A nanobody against cystatin-B from Sparus aurata

The surface this nanobody covers on cystatin-B, a cysteine protease inhibitor, takes in one side of a helix, the neighbouring strands and the loops that flank them. Nothing here has been assayed, and all structures and effects on binding are a model's predictions.

Target sequence: MAASQLLSDISGRTTKYSEDKSVQTTKPKTMDGMPGGWSETSDADKETQWICDQVKSLVQGKTNKIYQEYRAVKYRSQVVAGFNYLFKVCVGGPSYIHVQVYQALPCHGGHLWLSGVQEDKTHDEPLEPISN

Starting nanobody: QVQLVESGGGLVQAGGSLRLSCAASGSIDGIFQLGWYRQAPGKQRELVAAIYSLGYIYYADSVKGRFTISRDNAKNTVYLQMNSLKPGDTAVYYCNLSRLAILGVEDYWGQGTQVTVSS

Predicted complex (target, then binder):
């Protein structure tokens, strides 16, 4: 499912939306007005690692490699008719890959699709959307 | 295993306000989407507002500027503040939780709460 409808711009994600007692309160980002802008780079967490893990087999098929270490360290996200994710994945020592994933909205099953992989990345190399 | 309990529905005159609440309990880790759908008689259920785990919030065009979704993580409760209500907002409102699962998501639904807006 390709994202055919762009939402208006949503400002970069800065904090979790939350009412807990220890959090700075910030206005949540809305999906309206977000025409496909990518978020700032953030540290991966358990939920984003889960998403990255779901495409590991597809990544290995595309790169013809079996990764012993496969750990998302950074990510960016983009609102489309669903979400795009762009991950920096540690695959052993100084070696990184960038992985782009699409996830459909729950009303369409929340299905995941591997959009692209770039190998031979470095730790500090910026996450840039993968064309094509 | 996941239980969602809605409250706050009722009858209100056009221009009025209601606040819906949904308390989630059970095995609620891995939340991807938490929000509200509605279904009017003879119509398909539609997503009204949602909070995603990444912090993004969605509103349907028909409710933008009038409805506000918010979440209390400590109480595992999501709220829908509905202002400037119109007769077209009359529907059963369902709380929804979608959590991450293999091959997509698992959806959970509340029983629904009726909102009726009189003209």
């Amino acid at each position: 499912m390709a994202a055919s409808q762009l939402l208006s711009d949503i400002s970069g994600r800065t904090t979790k939306y939350s009412e807990d007692k220890s959090v700075q309160t910030t206005k949540p980002k809305t999906m309206d007005g977000m025409p496909g802008g990518w978020s700032e780079t953030s540290d991966a967490d358990k939920e984003t690692q889960w998403i990255c893990d779901q495409v590991k087999s597809l990544v290995q098929g595309k790169t013809n490699k079996i990764y012993q270490e496969y750990r998302a360290v950074k990510y960016r996200s983009q609102v489309v008719a669903g979400f795009n994710y762009l991950f920096k994945v540690c695959v052993g020592g100084p070696s990184y890959i960038h992985v782009q994933v699409y996830q459909a909205l729950p009303c369409h099953g929340g299905h995941l699709w591997l959009s692209g992989v770039q190998e031979d990345k470095t730790h500090d190399e910026p996450l840039e959307p993968i064309s094509n | 295993q996941v239980q969602l309990v809605e409250s706050g529905g009722g009858l209100v005159q056009a221009g009025g306000s209601l606040r819906l609440s949904c308390a989630a309990s059970g095995s609620i880790d891995g939340i991807f989407q938490l929000g509200w759908y509605r279904q009017a008689p003879g119509k398909q259920r539609e997503l009204v507002a949602a909070i995603y785990s990444l912090g993004y919030i969605y509103y349907a065009d028909s409710v933008k500027g009038r409805f506000t979704i918010s979440r209390d993580n400590a109480k595992n409760t999501v709220y829908l503040q509905m202002n400037s209500l119109k007769p077209g907002d009359t529907a059963v409102y369902y709380c929804n939780l979608s959590r991450l699962a293999i091959l997509g998501v698992e959806d959970y639904w509340g029983q629904g709460t009726q909102v009726t807006v009189s003209s």

Numbering runs sequentially along each chain and follows no antibody scheme. At the start, the binder's CDR1 rests on target Phe83, Gln103 and Pro106. CDR2 reaches across the strands to the target loop around Lys29 and Met31, while CDR3 spans helix residue Trp50 and the target loop from Pro106 to His111. Each round alters the binder and is compared with the current lead, initially this starting design.

The first round, p.Gly55Lys in CDR2, is predicted to be deleterious. The glycine only grazes target Pro28 and Lys29, and the lysine variant cannot be placed with confidence. A long cationic side chain may be unwelcome beside the target's lysine, or the loop may need the backbone angles that glycine allows.

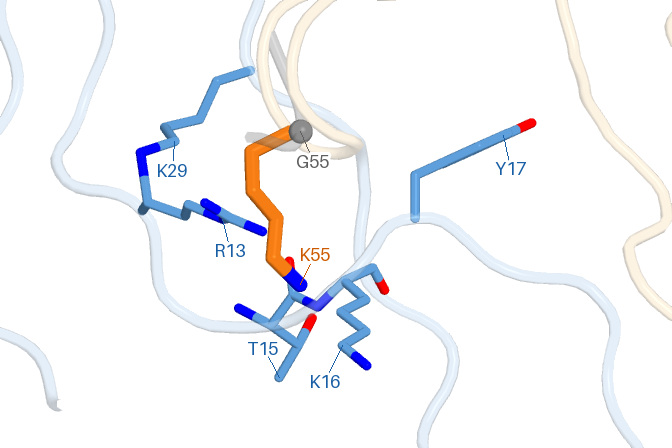
The p.Gly55Lys variant laid onto the earlier design's pose, with the old side chain gray, the new one orange and target Arg13, Tyr17 and Lys29 blue. Throughout, dashed lines are the polar contacts of just the one model drawn; the text follows the consensus of the predictions, so the two can differ.

In CDR3, p.Gly104Leu gives a predicted loss. Gly104 lies lightly against target Gly109, Gly110 and His111, and with leucine the binding mode becomes uncertain. That stretch offers mostly backbone, probably a poor partner for a large, purely hydrophobic side chain.

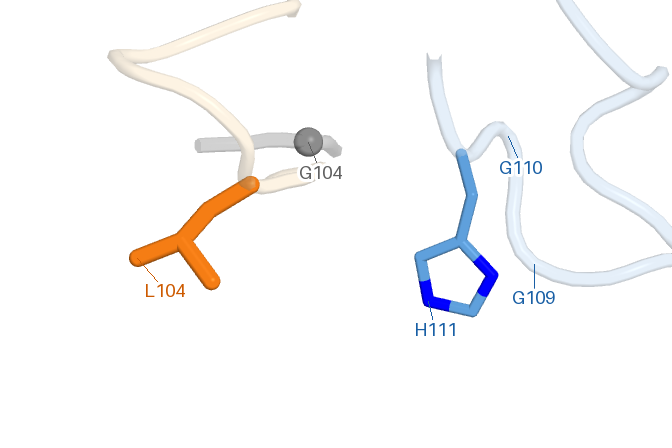
The p.Gly104Leu swap with target Gly109, Gly110 and His111.

Next door, p.Val105Leu is predicted to be deleterious. The valine sits against target Pro106 and Gly110 and makes a main-chain hydrogen bond with Gly109, whereas the leucine variant has no reliable placement. Both residues are hydrophobic, so shape is the likely issue: valine is shorter and favors an extended backbone.

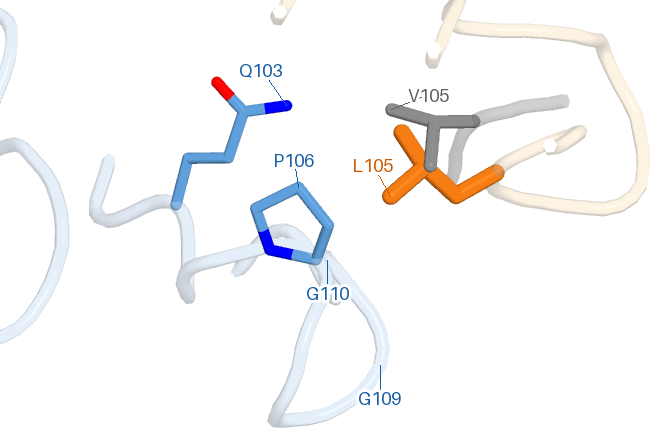
The p.Val105Leu swap with target Gln103, Pro106, Gly109 and Gly110.

The CDR2 swap p.Ile51Tyr is predicted to be neutral. The binder's isoleucine touches target Tyr17, but the tyrosine finds no lasting partner and the nanobody shifts. That peripheral contact seems to matter little, and the starting design remains the current lead.

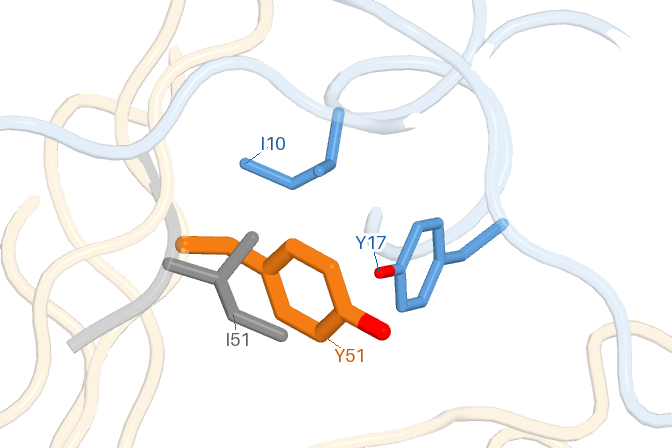
The p.Ile51Tyr swap with target Ile10 and Tyr17.

With p.Ser53Leu, also in CDR2, there is a predicted gain. The serine merely brushes target Arg13. In a shifted pose, the leucine lies on Glu47 and Ile51 of the target helix, and binder Tyr56 adds packing on target Ser77. Covering the helix's nonpolar surface plausibly accounts for the benefit, and the variant becomes the current lead.

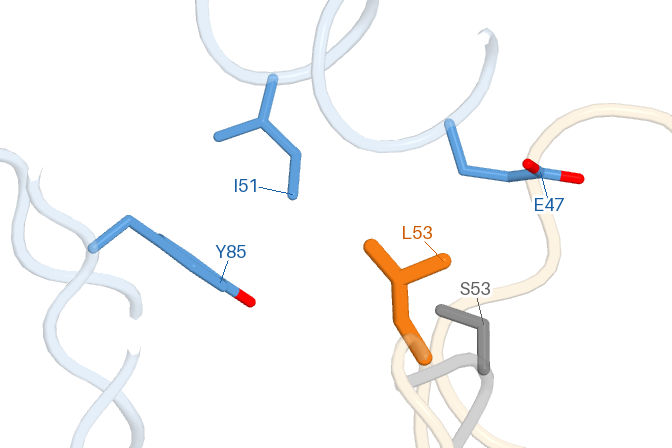
The p.Ser53Leu swap with target Glu47, Ile51 and Tyr85.

Back in CDR3, p.Gly104Thr is predicted to be beneficial. Where glycine made only glancing contact, threonine hydrogen bonds to the backbone of target Gly109. The pose moves: binder Val105 gives up its bond to Gly109, while binder Leu103 reaches target Leu58 and pairs its main chain with target Leu112. A small hydroxyl-bearing residue can apparently use exposed backbone that leucine could not. Thr104 is carried forward.

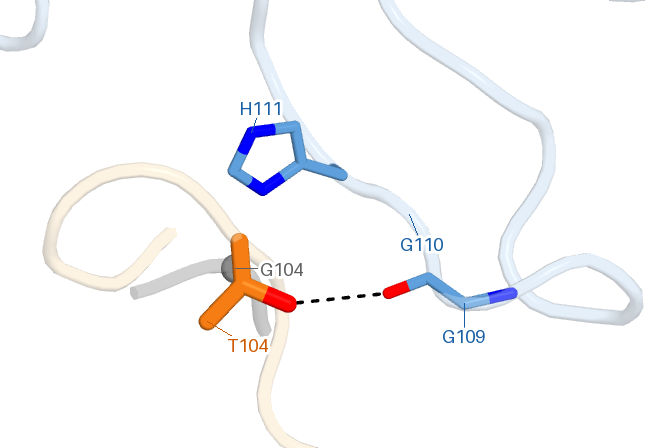
The p.Gly104Thr swap with target Gly109, Gly110 and His111.

The CDR3 swap p.Leu100Tyr brings a large predicted loss. In the current lead, Leu100 hardly meets target Trp50 and Gln103, which might suggest spare room, yet the tyrosine variant yields no trustworthy pose. The ring may not fit among its present neighbours.

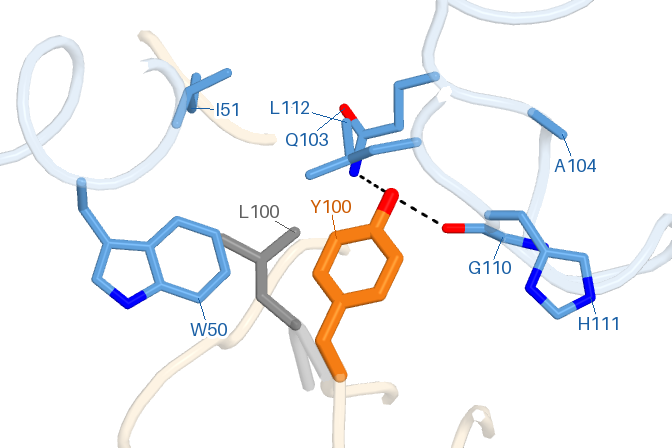
The p.Leu100Tyr swap with target Trp50, Ile51, Gln103 and Leu112.

Further along CDR3, p.Ile102Gly is predicted to be beneficial. The isoleucine only skims target Gln54, whereas the glycine hydrogen bonds to it through its backbone. Binder Leu103 now lies on target Val55 and binder Leu53 on target Trp50, and binder Leu54 trades packing on target Thr48 for a backbone hydrogen bond to Glu47. Removing an underused side chain seems to let the loops settle against the helix. Gly102 joins the current lead.

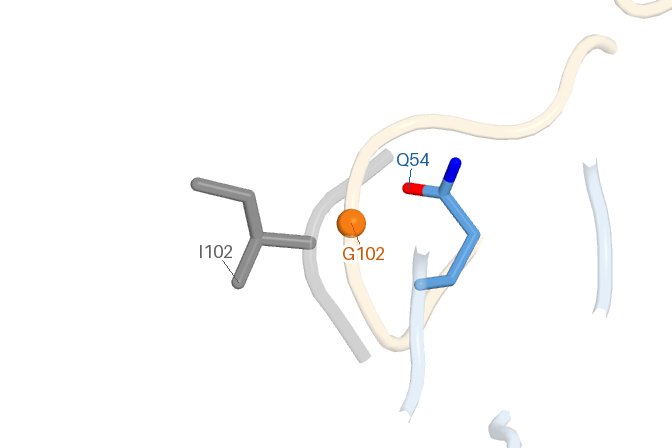
The p.Ile102Gly swap with target Gln54.

Tried on this updated lead, p.Leu100Tyr is predicted to be strongly deleterious. Leu100 by now rests on target Trp50 and Ile51, and the tyrosine again leaves the complex poorly defined. Binder Leu53 covers those same residues, so crowding is a possible cause.

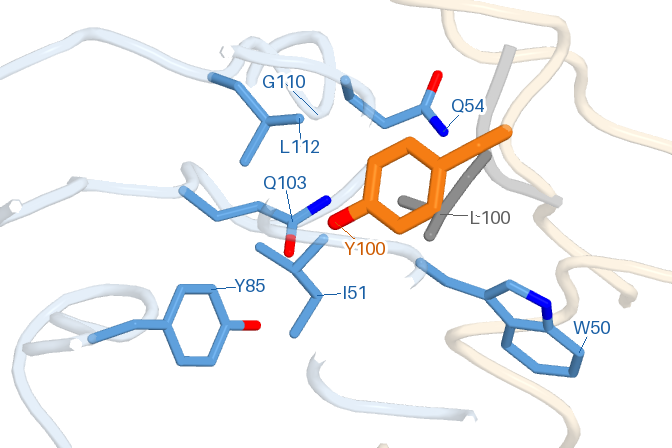
The p.Leu100Tyr variant laid onto the earlier design's pose, with target Trp50, Ile51, Gln54 and Gln103.

In CDR1, p.Phe32Met produces a predicted loss. The phenylalanine spans target Phe83, Gln103 and Pro106, and methionine keeps only Gln103. The nanobody shifts and picks up contacts elsewhere, including binder Asp29 on target Trp50, but binder Leu53 leaves that tryptophan and binder Leu54 loses its bond to target Glu47. A flat, rigid ring probably bridges the target's phenylalanine and proline better than a flexible chain.

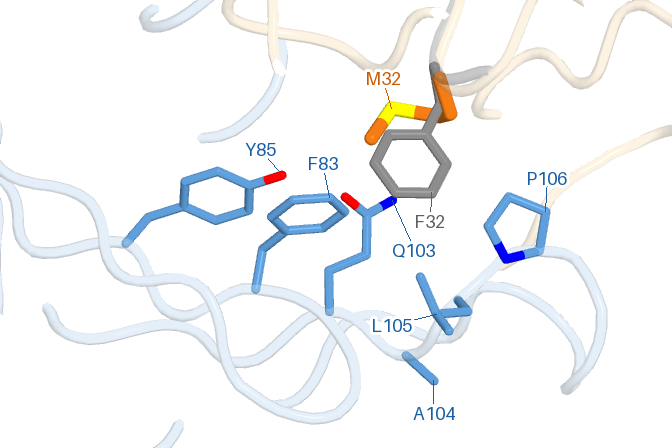
The p.Phe32Met swap with target Phe83, Gln103 and Pro106.

For p.Gly30Pro, in the same loop, the prediction is neutral. Proline turns the glycine's faint touch on target Trp50 into real packing, but binder Leu53 loses its own contact with that ring. The changes may simply cancel, and the swap is not kept.

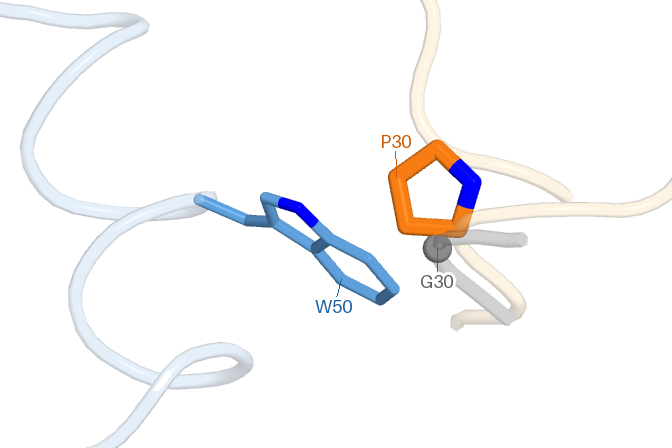
The p.Gly30Pro swap with target Trp50.

The CDR2 pair p.Tyr56Leu + p.Ile57Glu is predicted to be severely deleterious. Tyr56 lies among target Lys29, Met31, Val79 and Phe83 and hydrogen bonds to Ser77. Ile57 touches target Tyr17 and Pro28 and pairs its backbone with Lys29 and Met31. With both replaced, no dependable pose emerges. Losing the tyrosine's ring and hydroxyl could be responsible, as could putting a charge on a nonpolar contact, and this round cannot separate them.

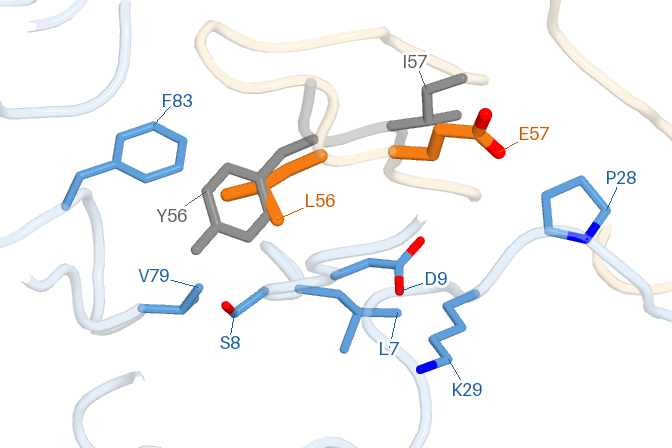
The p.Tyr56Leu + p.Ile57Glu swaps with target Pro28, Lys29, Val79 and Phe83.

A single swap there, p.Tyr56Gln, gives a predicted loss. Glutamine retains target Met31 and Phe83 but loses Lys29, Val79 and the hydrogen bond to Ser77. The pose shifts, and binder Leu54 lets go of its bond to target Glu47. The site appears to reward both tyrosine's broad ring and the reach of its hydroxyl, a combination that neither glutamine nor leucine offers.

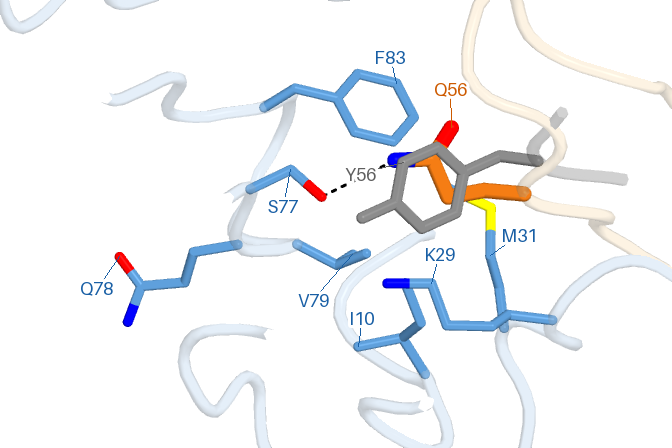
The p.Tyr56Gln swap with target Lys29, Met31, Ser77, Val79 and Phe83.

Combining p.Leu53Ser + p.Leu100Tyr is predicted to be beneficial. Position 53 gives up its packing on target Glu47, Trp50 and Ile51, and the restored serine scarcely touches the target. Tyr100 keeps the leucine's contacts with target Trp50 and Ile51, extends to Gln54 and Leu112, and hydrogen bonds to Gln103. As the pose adjusts, binder Asp29 meets target Trp50 and binder Leu54 meets target Ile51.

The same tyrosine was a large predicted loss with Leu53 present and everything else equal, so its value depends on position 53. The likely explanation is that CDR2 and CDR3 compete for one patch of helix, and serine leaves room for the ring. Both swaps enter the current lead.

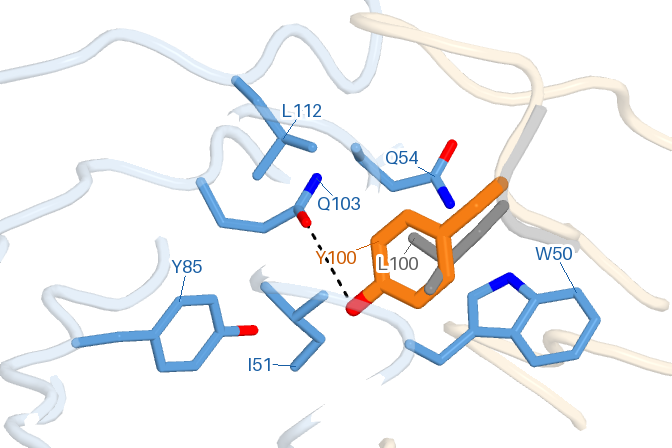
The p.Leu100Tyr swap with target Trp50, Ile51, Gln54, Gln103 and Leu112.

In CDR2, p.Leu54Tyr causes a large predicted loss. The leucine nestles between Glu47 and Ile51 of the target helix and Tyr75 and Tyr85 of its strands, while its backbone hydrogen bonds to target Lys29 and Glu47. The tyrosine variant cannot be docked with confidence. This space is probably already full and too tight for an aromatic ring.

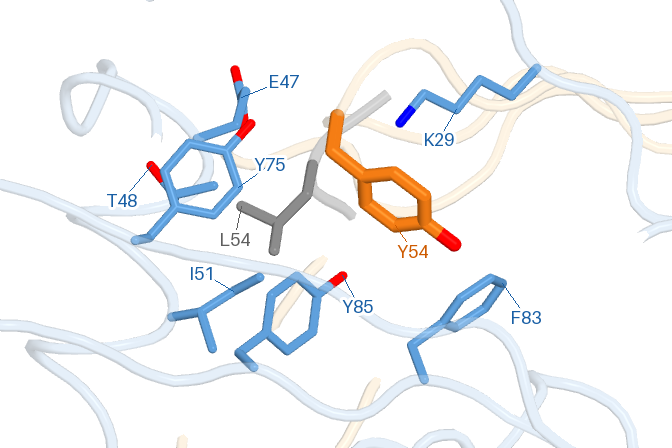
The p.Leu54Tyr swap with target Glu47, Ile51, Tyr75 and Tyr85.

At the far end of CDR2, p.Tyr59Asp is predicted to be neutral. The tyrosine has no persistent contact, and the aspartate pairs with target Arg13 through main-chain atoms, without using its charge. In the shifted pose binder Tyr100 adds packing on target Gln103, but binder Tyr52 leaves target Met31, and binder Leu54 and Gly55 lose their bonds to target Lys29. The exchange looks even, and the current lead stands.

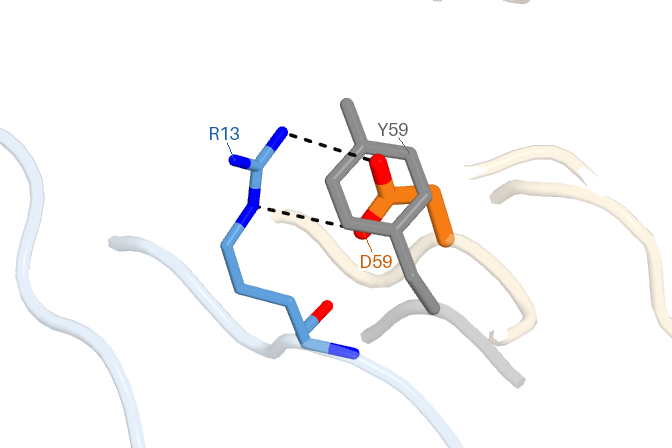
The p.Tyr59Asp swap with target Arg13.

The CDR2 pair p.Tyr52Leu + p.Ser53Leu is predicted to be strongly deleterious. Tyr52 covers target Met31, Phe83 and Leu105, of which leucine retains only Phe83, while Leu53 returns to target Glu47 and Ile51. The nanobody moves, and although some new contacts form, binder Phe32 comes off target Phe83 and Gln103, and binder Asp29 off target Trp50. The smaller residue at 52 may contribute, but this variant also restores the unfavorable pairing of Leu53 with Tyr100, so the loss cannot be assigned to Leu52. Neither swap is kept.

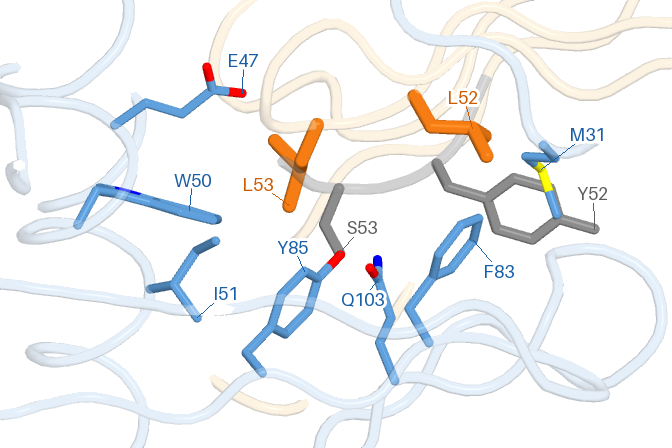
The p.Tyr52Leu + p.Ser53Leu swaps with target Met31, Glu47, Ile51 and Phe83.

The best design overall is the one produced by p.Leu53Ser + p.Leu100Tyr. With position 53 back to serine, it differs from the start by p.Leu100Tyr + p.Ile102Gly + p.Gly104Thr, all in CDR3. It shows a large predicted gain over the starting nanobody and a confidently modelled interface.

Final nanobody: QVQLVESGGGLVQAGGSLRLSCAASGSIDGIFQLGWYRQAPGKQRELVAAIYSLGYIYYADSVKGRFTISRDNAKNTVYLQMNSLKPGDTAVYYCNLSRYAGLTVEDYWGQGTQVTVSS

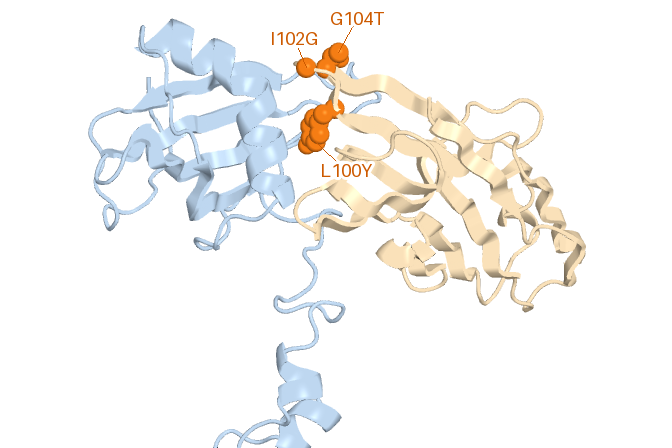
The whole final complex, with the target pale blue, the binder pale orange and the side chains that differ from the start as orange spheres.

On this target, the predictions favor aromatic residues around target Phe83: binder Phe32 bridging to target Pro106, binder Tyr56 reaching target Ser77 with its hydroxyl and, less certainly, binder Tyr52 over target Met31. They favor leucine at binder position 54, between helix and strands, and a CDR2 backbone that hydrogen bonds to target Lys29 and Met31 through binder Gly55 and Ile57. The helix patch at target Trp50 and Ile51 does best with binder Tyr100, provided binder position 53 stays small.

Along the rest of CDR3, the predictions favor close backbone contact and mostly compact side chains. Binder Gly102 meets target Gln54, and binder Leu103 covers target Val55 and Leu58 while pairing with target Leu112. Binder Thr104 bonds to the main chain of target Gly109, and binder Val105 sits on target Pro106. The swaps tried at binder positions 30, 51 and 59 offer no predicted advantage. The things to avoid in the binder are lysine at 55, leucine at 104 or 105, tyrosine at 54, loss of the rings at 32 and 56, and Leu53 together with Tyr100.